Designing a nanobody against a PepSY domain

How do you grip a surface that offers only a few small nonpolar spots among many charged side chains? That is the problem at this site on a PepSY domain-containing protein from Pseudomonadota, where a helix runs through a loop into a strand. A binder has to accommodate both lysines and aspartates, and taking either out of water without a partner is costly.

Target sequence: MQLRHMLLAASTLSLATVAFAGPQCTDTPKTGWLTEEAMKQKIAADGYTIDKFKVTAGNCYEIYGKDKNGQKAEVYFNPVDGNVVKAKQG

Starting nanobody (VHH): QVQLVESGGALVQPGGSLRLSCAASGFTSSFILSRWYRQAPGKEREWVAGIVRSGGTTSYEDSVKGRFTISRDDARNTVYLQMNSLKPEDTAVYYCAKALSILSAGDYDYWGQGTQVTVSS

A model of the two together, with the target as the first chain:
Amino acid sequence: MQLRHMLLAASTLSLATVAFAGPQCTDTPKTGWLTEEAMKQKIAADGYTIDKFKVTAGNCYEIYGKDKNGQKAEVYFNPVDGNVVKAKQG
Amino acid sequence: QVQLVESGGALVQPGGSLRLSCAASGFTSSFILSRWYRQAPGKEREWVAGIVRSGGTTSYEDSVKGRFTISRDDARNTVYLQMNSLKPEDTAVYYCAKALSILSAGDYDYWGQGTQVTVSS
Repeated sequence: MQLRHMLLAASTLSLATVAFAGPQCTDTPKTGWLTEEAMKQKIAADGYTIDKFKVTAGNCYEIYGKDKNGQKAEVYFNPVDGNVVKAKQG
Repeated sequence: QVQLVESGGALVQPGGSLRLSCAASGFTSSFILSRWYRQAPGKEREWVAGIVRSGGTTSYEDSVKGRFTISRDDARNTVYLQMNSLKPEDTAVYYCAKALSILSAGDYDYWGQGTQVTVSS
């Protein structure tokens, strides 16, 4: 009896852990996002170098490139407002 | 032979103003992206401001917001940096970098040789 309830709780925790595949940037539908072209222009104007540009499962615009200091970086942007959500150097 | 030429660097007192220019010569196409960088003695080069030709998107490093304005003159293929309320911390060589494409920026930029701005206390 108690073992079965533990397994059901673990199943719900498994669904929560699947949601950890990467940063979550927005719940806004894509119709409310900056276009990829507009986003690339803003990122470049902001001093980044863009080597690759991706849309993530967590509804982020992600780049690989160089940050404002010229350091190799991976950066996640909120596609609604273009703000940085997460940045990783290296 | 394409050249970017920065001009307008000078010695100025704190609180003063300068306008830097970055003109492209020997080139018939408009650059898509123009950016200003600066390098103070003993420091790494840092991004200051950027402007994209399409839509006119501008951006500024936090320490210069409200004091510096980037603008462009497409007919002259020239980008400007208006610098107001200058501080000793703004002392640096200012470089202009331009790119024909957003995605080629960084690796295929054209660079000027720089113009010295000195804000003496």

All structures and binding outcomes here are computed from predicted complexes, and none is measured. Residues are numbered sequentially along each chain, without an antibody numbering scheme.

At the start, the binder's L33, V52, S59 and I102 lie against the target helix, while its R35, W47 and L103 meet the following loop. Each design modifies the template, meaning the best sequence so far.

1. Against the target, the S59D form is predicted to perform worse than the template. In CDR2, S59 rests against target A45 and D46 and hydrogen-bonds to D46. With aspartate there, the binder cannot be placed reliably, plausibly because a hydrogen-bond donor has become a negative charge facing another. S59 stays.

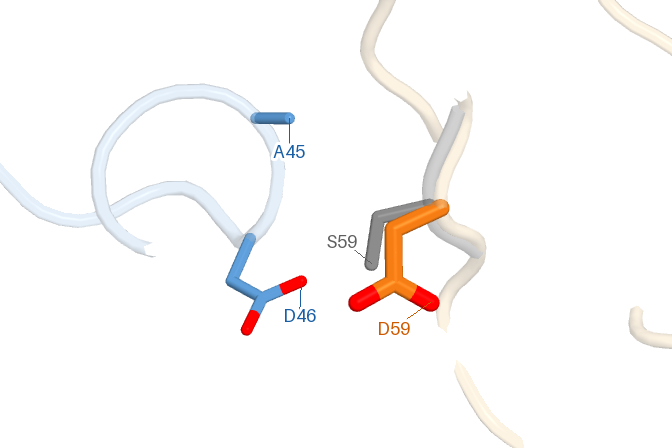
S59D laid onto the earlier pose near target A45 and D46, with the old side chain gray, the new one orange and target residues blue. Only one of the repeated predictions is pictured each time, with dashes for its possible hydrogen bonds; a bond that most other predictions lack is treated as absent in the text.

2. In the L103W/S104G variant, the binder's predicted hold on the target is stronger. In CDR3, L103 touches only target I50, whereas tryptophan spreads across target K40, I50, D51, K52 and F53. S104 has no lasting contact, but glycine forms a backbone-to-backbone hydrogen bond with target I50. The broad ring, the more flexible backbone or both could explain the gain. This becomes the template.

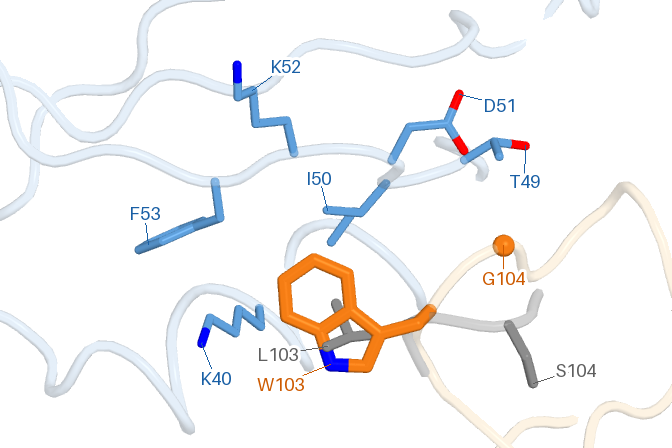
L103W and S104G beside target K40 and T49 through F53.

3. For this binder, D107L is predicted to hinder binding severely. D107 in CDR3 sits near the like charge of target D51, but also forms a salt bridge with target K66. The leucine variant has no dependable docking arrangement, which suggests that the salt bridge, or polarity here, matters more than the repulsion. D107 stays.

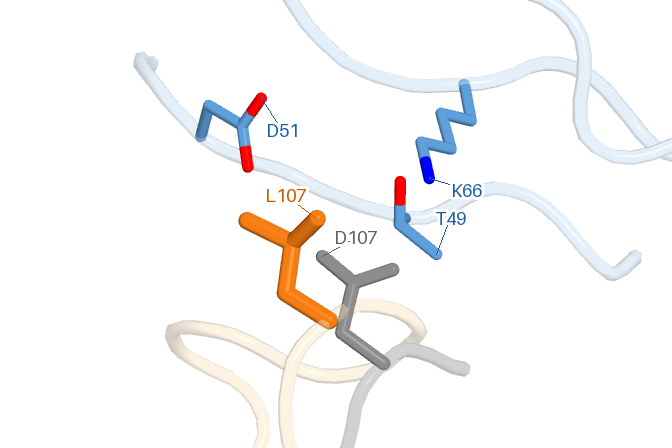
D107L with target T49, D51 and K66.

4. The W103E form is predicted to perform on a par with the template. The ring's wide contact with target K40 and I50 through F53 shrinks to a glancing touch on K40. The contacts do not explain why this costs so little, though the result cautions against crediting tryptophan alone for design 2. The template keeps W103.

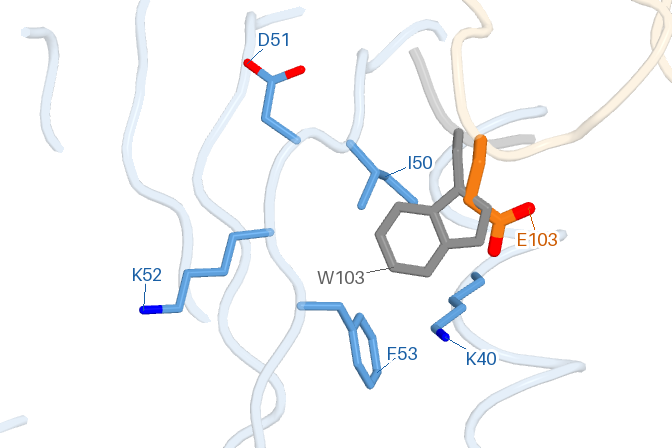
W103E with target K40 and I50 through F53.

5. In the S54T/W103E/A105S variant, the modelled hold is essentially unchanged. In CDR2, T54 turns a faint contact with target Q41 into a hydrogen bond. E103 gives up the strand contacts but lies against target K40 and I50, forming a salt bridge with K40. In CDR3, S105 loses alanine's backbone hydrogen bond to target T49. Elsewhere, binder R35 meets target G47, and binder D107 is no longer close to target D51. Gains and losses may cancel, and nothing is carried forward.

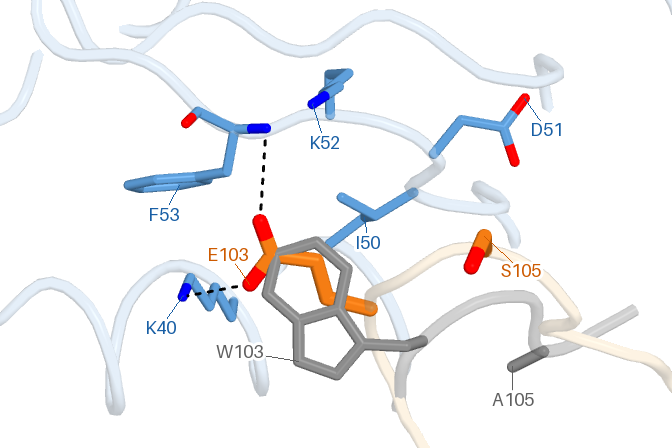
W103E and A105S with target K40 and I50 through F53.

6. G50D is expected to hinder binding greatly. The binder's G50, in CDR2, just grazes target A45, and the aspartate variant finds no convincing fit. There is probably little room for a side chain, especially an acidic one near target D46. Glycine stays.

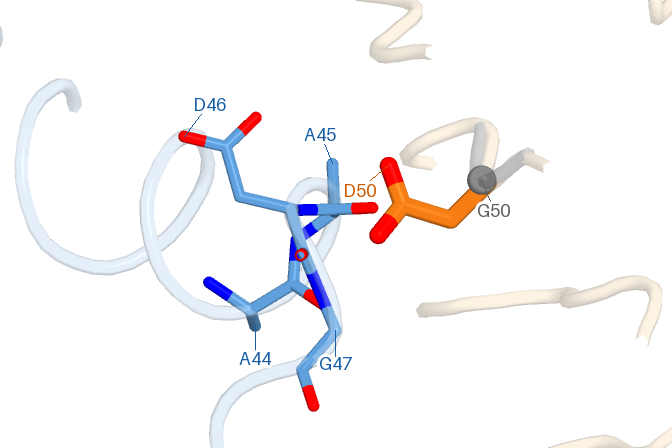
G50D laid onto the earlier pose beside target A44 through G47.

7. The S59H form performs far worse than the template in the prediction. Serine's fit against target A45 and hydrogen bond to D46 give way to an uncertain complex. Histidine can also donate hydrogen bonds, so its bulk or geometry is the likelier problem. It is dropped.

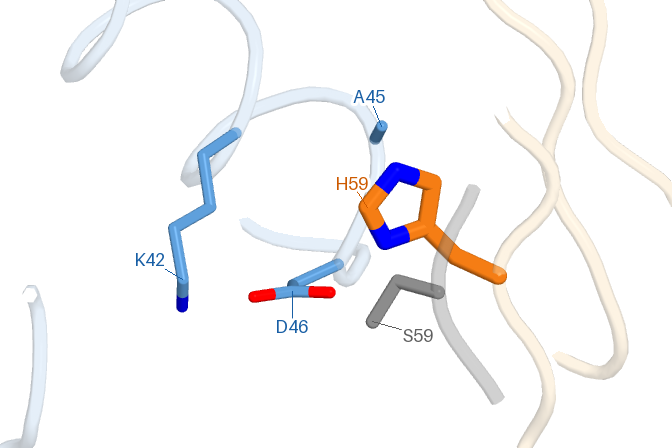
S59H with target K42, A45 and D46.

8. In the L33F/R35F/S59F variant, the computed hold is much weaker. In the template's CDR1, L33 touches target A44 and R35 hydrogen-bonds to the backbone of target A44 and Y48, while S59 in CDR2 bonds to target D46. The variant cannot be docked with confidence. Phenylalanine cannot replace those hydrogen bonds and may crowd the helix, but the blame cannot be divided. All three are discarded.

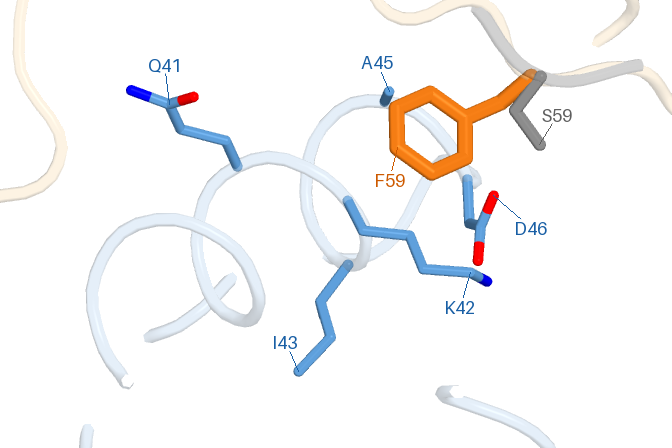
S59F laid onto the earlier pose near target Q41, K42, I43, A45 and D46.

9. For this binder, R53L/G55P/L100R is predicted to help binding. Neither position 53 in CDR2 nor 100 in CDR3 contacts the target consistently, before or after. P55 in CDR2 gains a light touch on target Q41, and binder R35 now rests against target G47. These small changes explain little, though proline might steady the loop. All three enter the template.

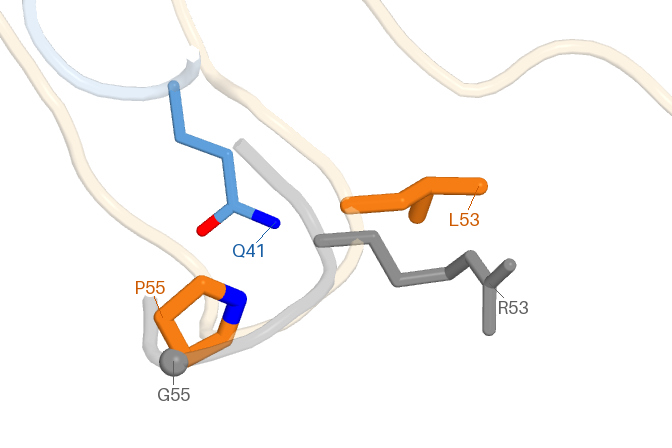
G55P and R53L with target Q41.

10. Against the target, the G50P/S59K/G104S form is predicted to fare far worse than the template. The original residues respectively brush target A45, hydrogen-bond to target D46 and pair with the backbone of target I50. No reliable placement emerges for the variant. Each substitution enlarges a small interface residue, so crowding or backbone strain is plausible. None is kept.

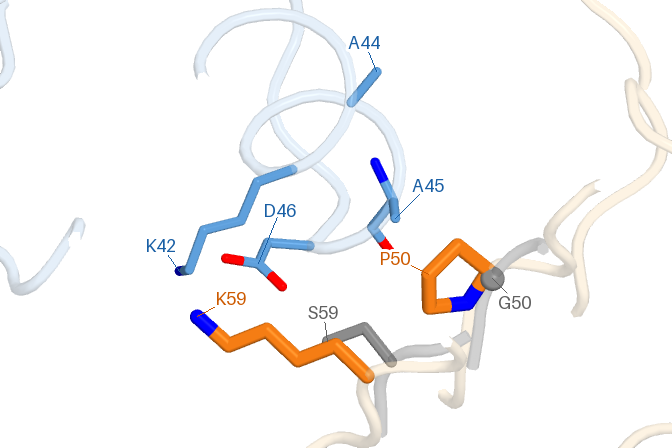
S59K and G50P laid onto the earlier pose near target K42, A44, A45 and D46.

11. In the S54T/W103E variant, the predicted hold is weaker. Position 54 already has a backbone hydrogen bond to target Q41, and threonine merely keeps it. E103 again trades the strand contacts for a salt bridge with target K40. Binder A105 loses its bond to target T49, although binder D107 is no longer near target D51. Unlike in design 5, there is no new bond at 54 to offset the losses, which may explain the difference. The template stands.

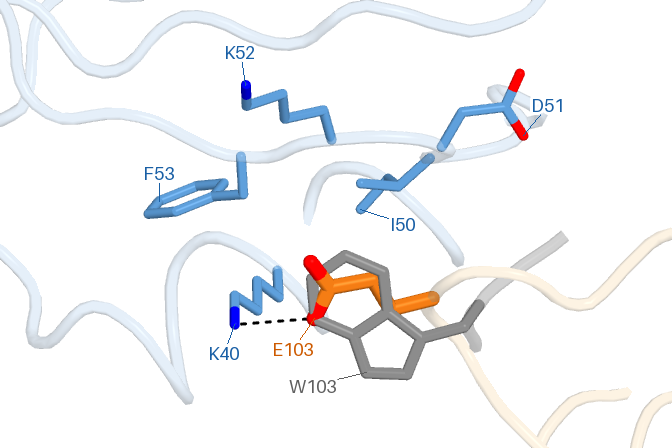
W103E beside target K40, I50, D51, K52 and F53.

12. P55E is predicted to hinder binding sharply. Proline only skims target Q41, yet the glutamate variant has no well-defined binding position. So slight a contact hardly explains the drop, and a change in CDR2 shape or an unwelcome charge may be responsible. P55 stays.

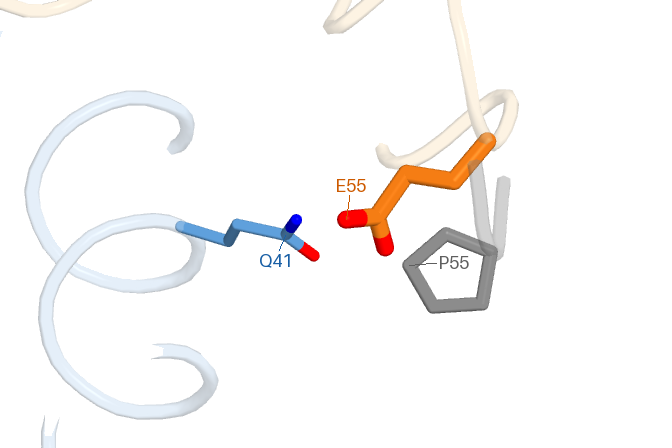
P55E with target Q41.

13. The T57I/S59Y/A105Y form is computed to perform far worse than the template. In CDR2, I57 loses threonine's faint contact with target A45. Y59 touches target K42, A45 and D46 but lacks the hydrogen bond, and Y105 exchanges the backbone bond to target T49 for contact with D51. Binder V52 also leaves target A45, and binder D107 loses both its proximity to target D51 and its salt bridge with K66. The added bulk seems to displace useful polar pairings. Nothing is retained.

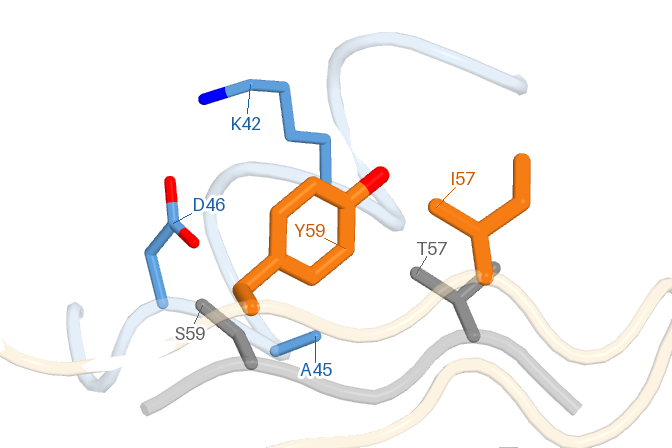
S59Y and T57I with target K42, A45 and D46.

14. In the S59N/G104R variant, the modelled hold is much weaker. The template hydrogen-bonds to target D46 and I50 through these positions, whereas the variant yields no trustworthy complex. Asparagine may miss serine's geometry, and arginine may obstruct the close backbone approach that glycine permits. Both are dropped.

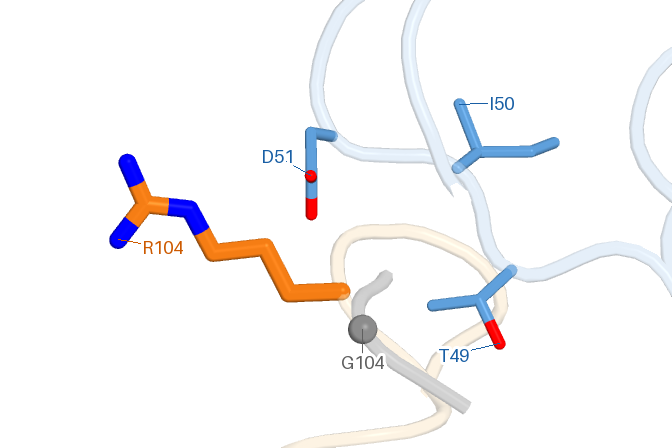
G104R with target T49, I50 and D51.

15. For this binder, T57L is predicted to help binding. Threonine scarcely reaches target A45, while leucine settles against both A45 and K42. Its longer nonpolar side chain probably suits the alanine methyl and the hydrocarbon stem of the lysine. L57 joins the template.

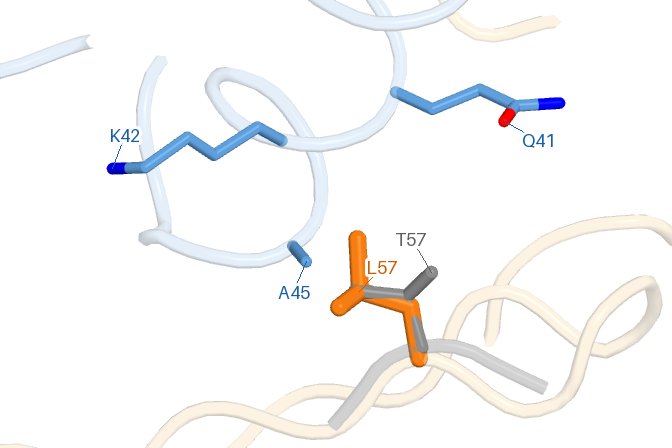
T57L with target Q41, K42 and A45.

16. Against the target, the I102L form is predicted to perform better than the template. In CDR3, isoleucine touches target K40 and A44, and leucine keeps both while adding Q41. The two are the same size, so moving the branch point likely improves the fit to the helix. L102 is kept.

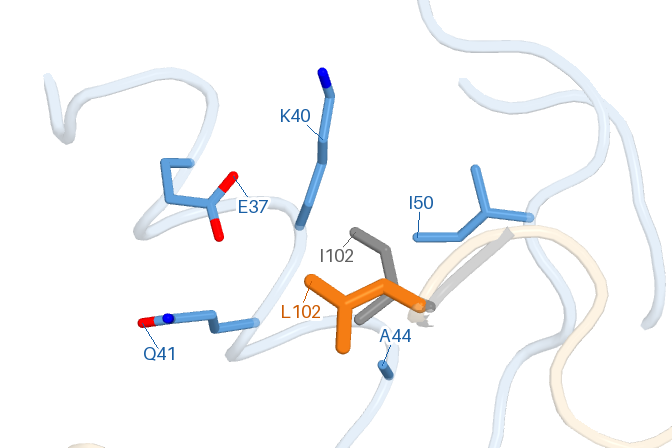
I102L with target E37, K40, Q41, A44 and I50.

Design 16 is the best overall, carrying R53L, G55P, T57L, L100R, I102L, L103W and S104G. It is predicted to bind far better than the starting nanobody, with moderate confidence in the modelled interface.

Final sequence: QVQLVESGGALVQPGGSLRLSCAASGFTSSFILSRWYRQAPGKEREWVAGIVLSPGLTSYEDSVKGRFTISRDDARNTVYLQMNSLKPEDTAVYYCAKARSLWGAGDYDYWGQGTQVTVSS

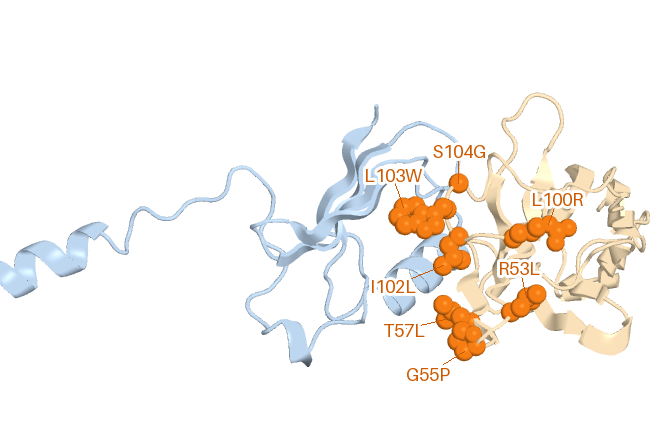
The final complex, with the target pale blue, the binder pale orange and side chains that differ from the start as orange spheres.

So what does this target want? Along its helix, the predictions favor medium-sized aliphatic side chains: binder L57 and L102, alongside L33 and V52, cover the target's alanines and neighboring K40, Q41 and K42. At the loop and strand they favor binder W103 with G104, pairing broad contact with a backbone hydrogen bond to target I50. Glutamate at 103 is sometimes tolerated, but no design containing it improves on its template. Binder position 55 does much better as proline than as glutamate, while the separate contributions of L53 and R100 are unknown.

The predictions also favor preserving the binder's polar anchors: S59 to target D46, R35 to the target backbone, the backbone bond from A105 to target T49, and D107 to target K66. They argue against replacing the small serine at binder position 59, adding side chains at binder G50 or G104 (the latter tested only in combinations), and removing a like charge at the price of a salt bridge.